# Editing a minibinder against a Microbacterium DUF3263 protein

The binder covers a largely helical surface of its target, a DUF3263 domain-containing protein from Microbacterium. Nonpolar side chains lie there among histidines and arginines, beside a highly charged loop near the target's C-terminus.

Target sequence: MPTVPELFAFENQHPRHTSHKEMLIVDELGLAPARYYQLLNHAAGSLEGVQLDPILCRRVTHSRLVRDDRPAS

Starting minibinder, 81 residues: PSAIERVLEILSQHPGLSEVRRRFARFIRRKEAGELRNISEEEAFEINRDEQAYFSALEPLVPDELYDEFLEELYYFMFGP

Predicted complex (target, then binder):
Amino acid sequence: MPTVPELFAFENQHPRHTSHKEMLIVDELGLAPARYYQLLNHAAGSLEGVQLDPILCRRVTHSRLVRDDRPAS
Amino acid sequence: PSAIERVLEILSQHPGLSEVRRRFARFIRRKEAGELRNISEEEAFEINRDEQAYFSALEPLVPDELYDEFLEELYYFMFGP
């Protein structure tokens, strides 16, 4: 299981959700993408995460919720 | 029924978790309706904290396979096809 610093380092290197990022999540972290994002979001709401990188935490929590890749369907 | 719906049903079977269920159902409804597009960073942080409370409540109550399906369905729901 990746640590909070490892999750944040990966997210900083790959801030956009793309097919390439999904492949790297599996290949480099050994996680299904759904599990990666669950862990990332948990870390972004945690004290450890906020102390480590408060700007990333704000971006992760906000962009995840306001991002809408669901057109009007 | 979807994995999210099955999780909501499990939460409904635990009266002490009625608030957790209500907040999670509201989150799903708001995301489906596009209501989260304009939230503030403060509200986004609070929703994320509520979501972590859902996961903490759910994990001991659901079989591992359903939990994995739930996470995958939620991921797909958040990012879309």
């Amino acid at each position: 299981m990746p640590t909070v610093p490892e999750l944040f380092a990966f997210e900083n290197q790959h801030p956009r959700h793309t097919s390439h990022k999904e492949m790297l999540i599996v290949d480099e972290l050994g996680l299904a993408p759904a599990r990666y994002y669950q862990l990332l979001n948990h870390a972004a709401g945690s004290l450890e995460g906020v102390q480590l990188d408060p700007i990333l935490c704000r971006r992760v929590t906000h962009s995840r919720l306001v991002r809408d890749d669901r057109p009007a369907s | 029924p979807s994995a999210i719906e099955r999780v909501l049903e499990i939460l409904s079977q635990h009266p002490g978790l009625s608030e957790v269920r209500r907040r999670f159902a509201r989150f799903i409804r708001r995301k489906e309706a596009g209501e989260l597009r304009n939230i503030s960073e403060e509200e986004a942080f609070e929703i994320n904290r509520d979501e972590q409370a859902y996961f903490s409540a759910l994990e001991p109550l659901v079989p591992d396979e359903l939990y994995d399906e739930f996470l995958e369905e939620l991921y797909y729901f958040m990012f879309g096809p």

All structures and binding effects described here are computed, not measured. Each mutant is made from the best design so far and compared with it.

## Tyr54→Phe

Problem: Binder Tyr54, in helix 3, has no steady contact with the target. What follows when phenylalanine replaces it, removing the hydroxyl?

Solution: The edit is predicted to be advantageous and is carried forward. Phe54 has no lasting target partner either, so contacts do not explain the gain.

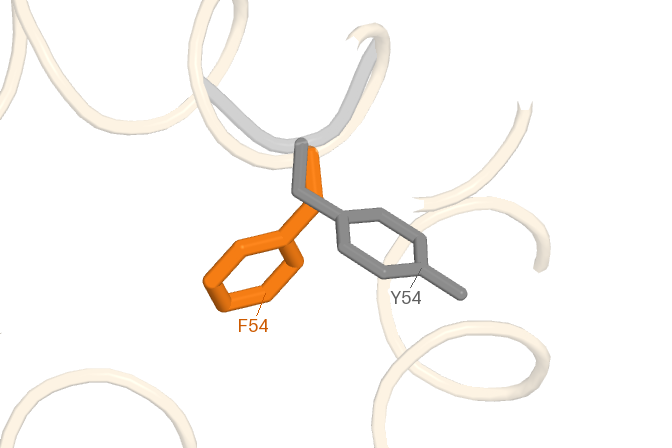
Tyr54→Phe, with the old side chain gray and the new one orange; target residues, blue in close-ups, are too distant to appear here. Each close-up shows one of several predicted models, with close polar atoms joined by dashes; the discussion ignores those that don't recur across predictions.

## Ala44→Trp

Problem: Binder Ala44, in helix 3, rests against target His62. How does the much larger tryptophan fare here?

Solution: It is strongly disfavored by the calculation, and alanine stays. The mutant cannot be placed reliably on the target, probably because the indole ring needs more room than this close approach allows.

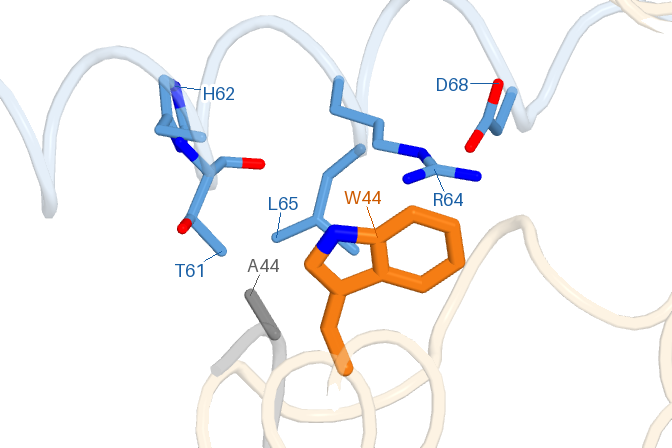
Ala44→Trp with target Thr61, His62, Arg64, Leu65 and Asp68.

## Asn48→His

Problem: Binder Asn48, in helix 3, hydrogen-bonds to the target's Asn41 backbone and Arg64, and touches its Thr61. What does histidine do in its place?

Solution: The edit is predicted to be severely damaging and is dropped. No dependable binding arrangement emerges. Histidine can also donate and accept hydrogen bonds, but its ring presumably cannot reproduce the geometry of the compact amide.

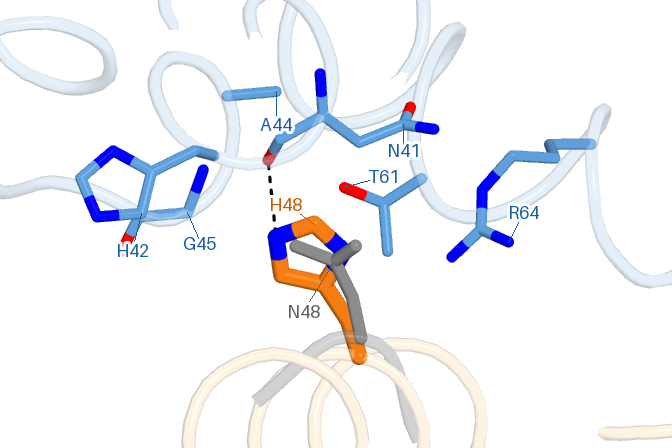
Asn48→His with target Asn41, His42, Thr61 and Arg64.

## Lys31→Gln

Problem: From helix 2, binder Lys31 hydrogen-bonds to the backbone of target Arg64 and Leu65. What is the effect of neutral glutamine?

Solution: The modelled interface deteriorates sharply, so lysine remains. Gln31 lies against target Asp68 without making those bonds. Lysine's reach and charged tip likely suit backbone carbonyls exposed at the end of the target helix.

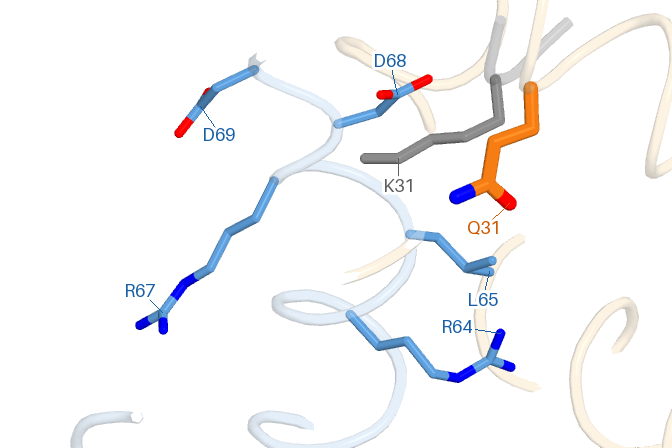
Lys31→Gln with target Arg64, Leu65, Arg67 and Asp68.

## Tyr75→Gln

Problem: Binder Tyr75, in helix 4, hydrogen-bonds to target His17 and Glu22 and packs against target His17, Pro33, Ala34 and Tyr37. How does glutamine compare?

Solution: It is heavily disfavored by the calculation and is discarded. The mutant's position on the target is uncertain. A polar amide is probably a poor cover for this largely nonpolar patch.

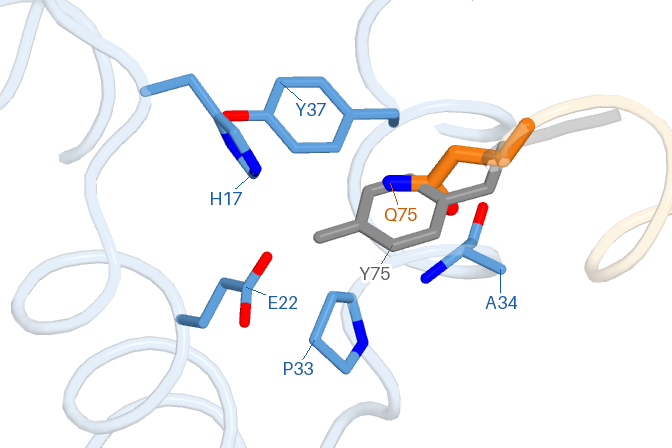
Tyr75→Gln, overlaid on the earlier design's pose, with target His17, Glu22, Pro33, Ala34 and Tyr37.

## Phe55→Tyr

Problem: Binder Phe55, in helix 3, leans on target Gln38. What happens when it gains a hydroxyl and becomes tyrosine?

Solution: The modelled interface improves, and Tyr55 joins Phe54 in the best design so far. The new ring makes no persistent target contact, which leaves the benefit unexplained.

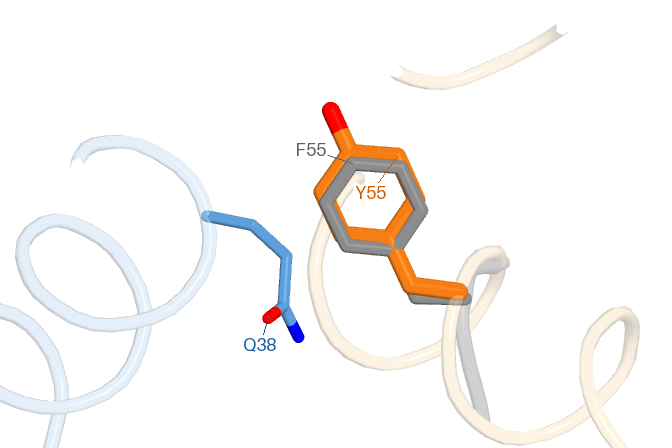
Phe55→Tyr with target Gln38.

## Ala44→Trp

Problem: With Tyr55 in place, binder Ala44 still meets target His62. How does tryptophan fare in this background?

Solution: It is again predicted to be highly damaging and is rejected. No trustworthy complex results, suggesting that the change farther along helix 3 creates no extra room here.

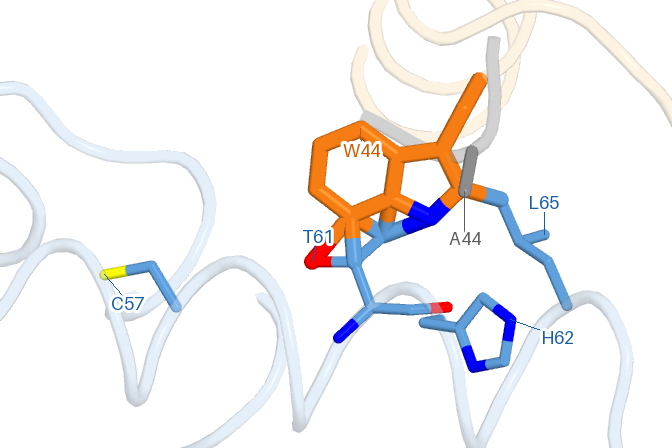
Ala44→Trp with target Cys57, Thr61, His62 and Leu65.

## Ala44→Leu

Problem: Leucine is intermediate in size between alanine and tryptophan. What happens when it replaces binder Ala44 against target His62?

Solution: Leucine too is strongly disfavored by the calculation, and Ala44 is retained. The binder again lacks a well-defined placement. Both replacements point to a space that admits only a small side chain.

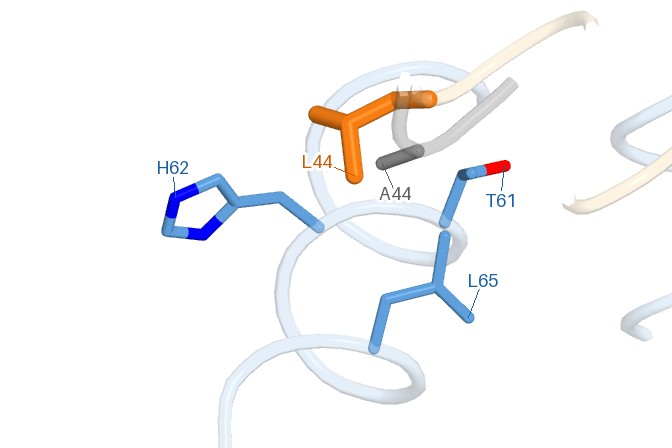
Ala44→Leu with target Thr61, His62 and Leu65.

## Phe27→Met

Problem: Binder Phe27, in helix 2, packs against target Leu65. How does methionine, also nonpolar but more flexible, perform?

Solution: The modelled interface deteriorates, and the edit is set aside. Met27 only grazes target Leu65. Binder Ile39 gains contact with target Val66, and binder Gln52 with target Asn41, but these apparently do not make up for the ring's broad packing surface.

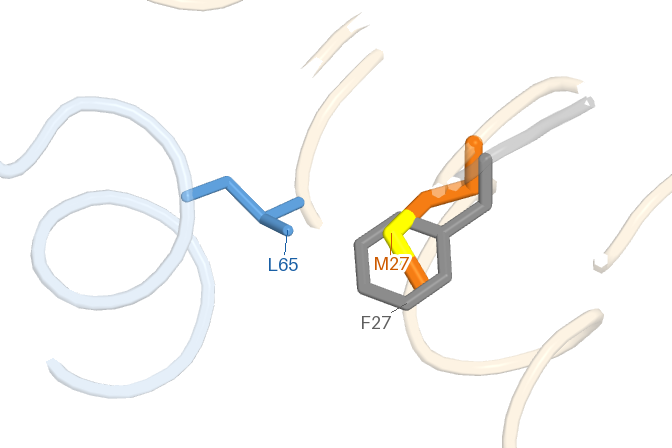
Phe27→Met with target Leu65.

## Phe27→Gln

Problem: What if binder Phe27, still against target Leu65, becomes polar glutamine?

Solution: This edit is predicted to be very damaging, so phenylalanine stays. Gln27 keeps no regular contact with the target. The decline from phenylalanine through methionine to glutamine suggests that nonpolar coverage of target Leu65 matters.

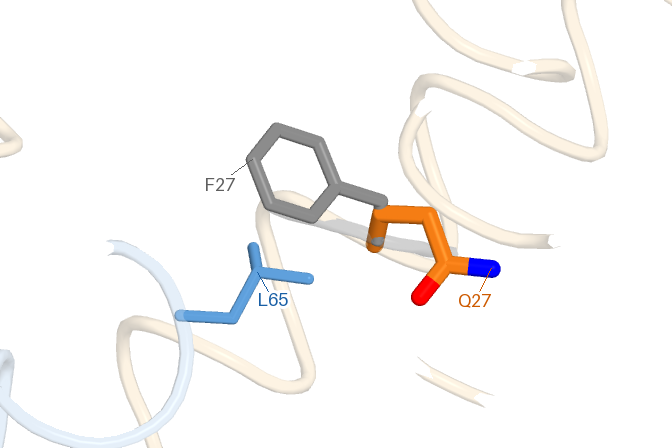
Phe27→Gln with target Leu65.

## Phe77→Ser

Problem: Binder Phe77, in helix 4, has no consistent target partner. What does small, polar serine change?

Solution: The modelled interface deteriorates greatly, and Phe77 is kept. Ser77 brushes target Asp69, while binder Lys31 loses its hydrogen bonds to the backbone of target Leu65 and Arg67. The ring may support the binder's own fold and thereby position other residues.

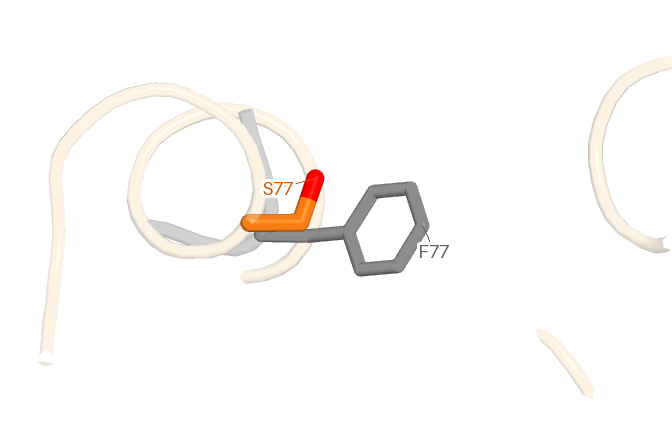
Phe77→Ser, with no target residue near enough to draw.

## Glu51→Lys

Problem: Binder Glu51, in helix 3, forms a salt bridge with target Arg64. What follows from putting lysine there?

Solution: The charge reversal is strongly disfavored by the calculation and is not adopted. Lys51 finds no stable target partner, plausibly because the arginine repels it. Binder Tyr55 gains contact with target Gln38, but binder Lys31 loses its bond to the backbone of target Arg67.

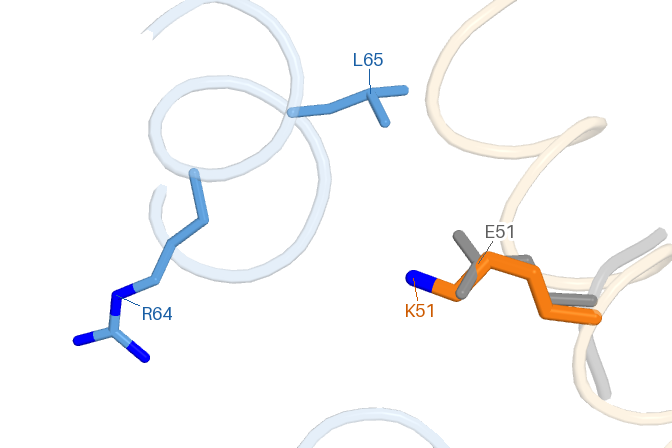
Glu51→Lys with target Arg64 and Leu65.

## Leu36→Trp

Problem: Binder Leu36, in the loop between helices 2 and 3, touches target Leu65. How does tryptophan's larger surface affect the design?

Solution: It is predicted to be severely damaging, and leucine remains. No convincing docked arrangement is found. The indole may fit poorly among the other binder side chains gathered around target Leu65.

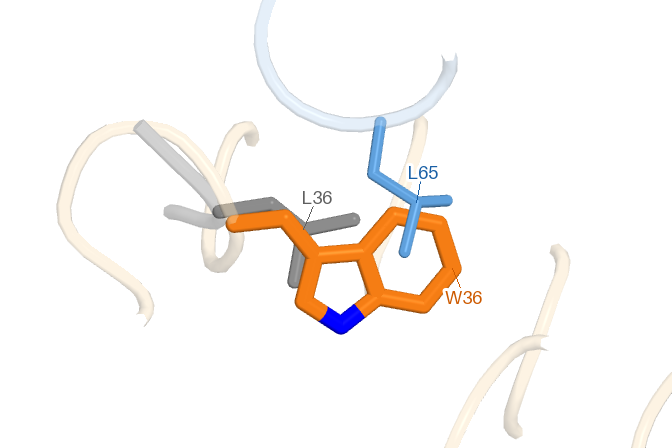
Leu36→Trp with target Leu65.

## Arg37→Pro

Problem: In the same loop, binder Arg37 makes a salt bridge with target Asp69. What is the result with proline?

Solution: The modelled interface deteriorates steeply, so arginine stays. Pro37 has no sustained target contact, and binder Lys31 loses its bonds to the backbone of target Leu65 and Arg67. Both the lost charge and proline's restricted backbone could contribute.

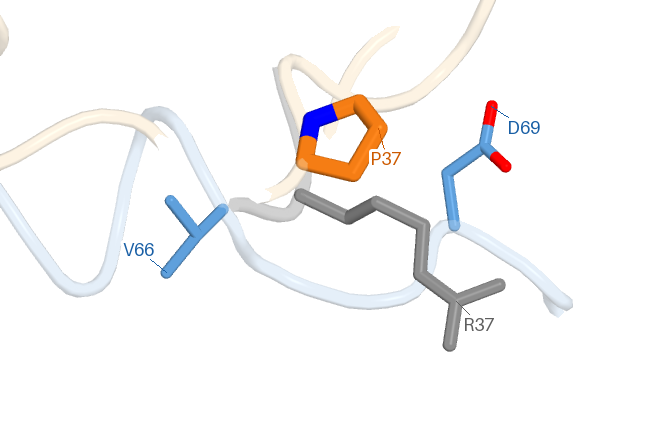
Arg37→Pro with target Val66 and Asp69.

## Gly80→Asn

Problem: Binder Gly80, in the C-terminal loop, makes no steady target contact. What does asparagine do here?

Solution: It is favored by the calculation and is carried forward. Asn80 only skims target Arg67, but the backbone of binder Glu32 now hydrogen-bonds to target Arg70, and binder Arg37 packs against target Asp68. The benefit may be indirect, through better seating of the target's charged loop.

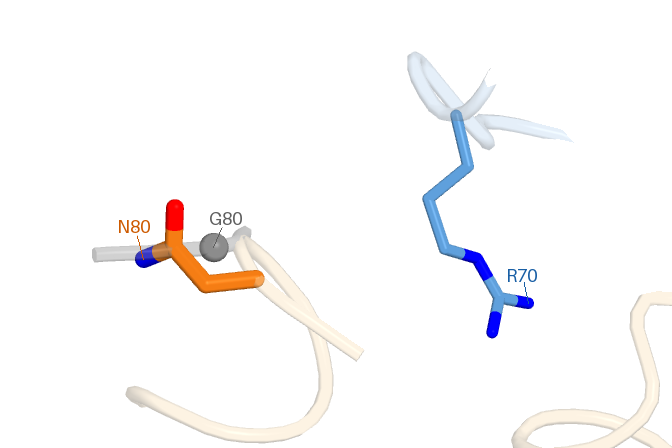
Gly80→Asn with target Arg70.

## Tyr75→Met

Problem: Binder Tyr75 still hydrogen-bonds to target His17 and Glu22 while covering target His17, Pro33, Ala34 and Tyr37. How does methionine compare?

Solution: The modelled interface improves, and the edit is kept. Met75 gives up the hydrogen bonds but still packs against target Pro33, Ala34 and Tyr37, and binder Phe45 gains contact with target Cys57 and Arg58. Given the result with similarly sized glutamine, nonpolar packing seems to matter more here than hydrogen bonding.

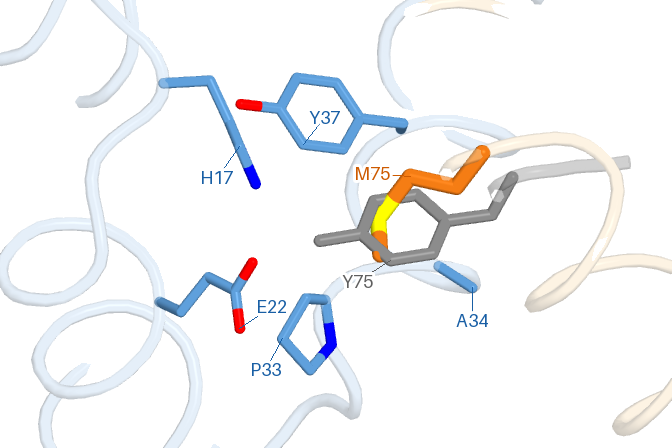
Tyr75→Met with target His17, Glu22, Pro33, Ala34 and Tyr37.

## Tyr55→Arg

Problem: Binder Tyr55 now lightly touches target Gln38 and Arg64. What happens with long, positively charged arginine?

Solution: The edit is predicted to be highly damaging, and tyrosine stays. The complex cannot be modelled with confidence. Repulsion from target Arg64 is one possible cause, and loss of the aromatic ring shared by phenylalanine and tyrosine is another.

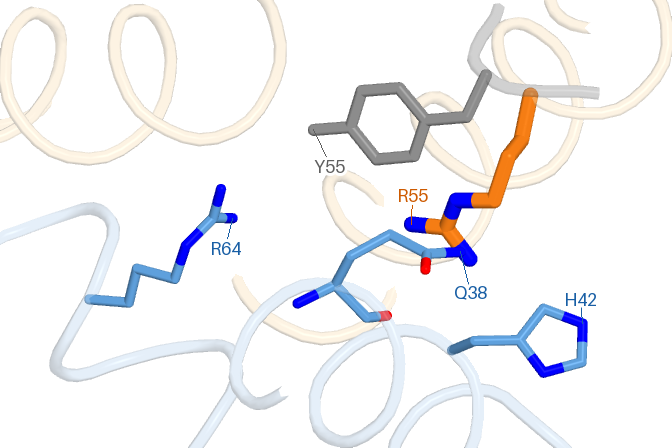
Tyr55→Arg, overlaid on the earlier design's pose, with target Gln38, His42 and Arg64.

## Leu36→Trp

Problem: In the binder carrying Met75 and Asn80, Leu36 still rests on target Leu65. How does tryptophan fare now?

Solution: It is heavily disfavored by the calculation and is dropped. This time Trp36 does pack against target Leu65, and binder Tyr76 gains a hydrogen bond to target Glu22. However, the backbone of binder Lys31 loses its bond to target Arg70, and binder Ile39 and Phe45 part from target Val66 and Cys57, respectively. The bulky ring seems to fit only by disturbing other contacts.

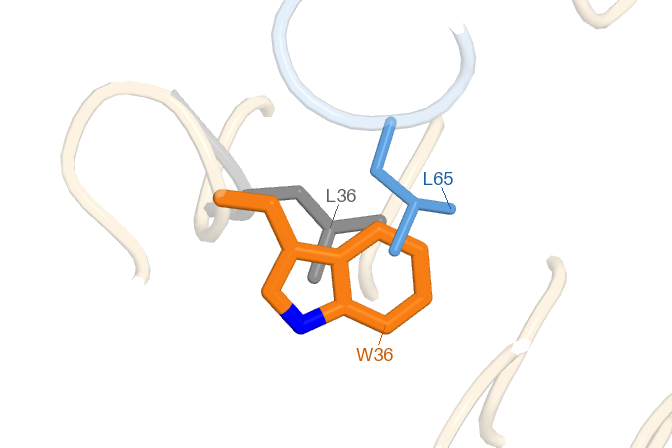
Leu36→Trp with target Leu65.

## The resulting design

The best design overall carries Tyr54→Phe + Phe55→Tyr + Tyr75→Met + Gly80→Asn. It is strongly favored over the start by the calculation, and its interface is predicted with confidence.

Final sequence: PSAIERVLEILSQHPGLSEVRRRFARFIRRKEAGELRNISEEEAFEINRDEQAFYSALEPLVPDELYDEFLEELMYFMFNP

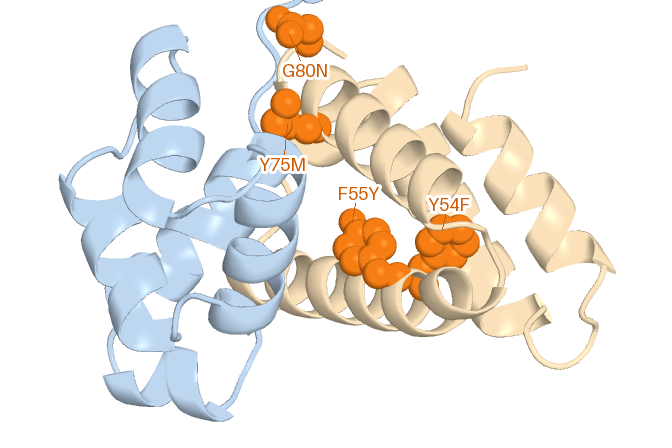
The whole final complex, with the target pale blue, the binder pale orange and side chains that differ from the start as orange spheres.

## What this target wants from a binder

The predictions favor nonpolar cover for target Leu65, supplied by binder Phe27, Leu36, Ile39, Ile47 and Met78. Phenylalanine outperforms methionine and glutamine at 27, and leucine outperforms tryptophan at 36. The target patch of Pro33, Ala34 and Tyr37 also prefers a nonpolar partner, with methionine the best of those tried at binder position 75.

The favored polar residues on the binder are Lys31 for the backbone at the end of the target helix, Asn48 for the backbone of target Asn41, Glu51 for target Arg64, and Arg37 for the target's loop aspartates. Binder positions with little direct contact matter too: the calculation prefers Phe54, Tyr55, Phe77 and Asn80.

The predictions argue against enlarging binder Ala44 opposite target His62, placing positive charge at binder positions 51 or 55, putting proline at 37, or trading the rings at 27, 75 and 77 for smaller polar side chains.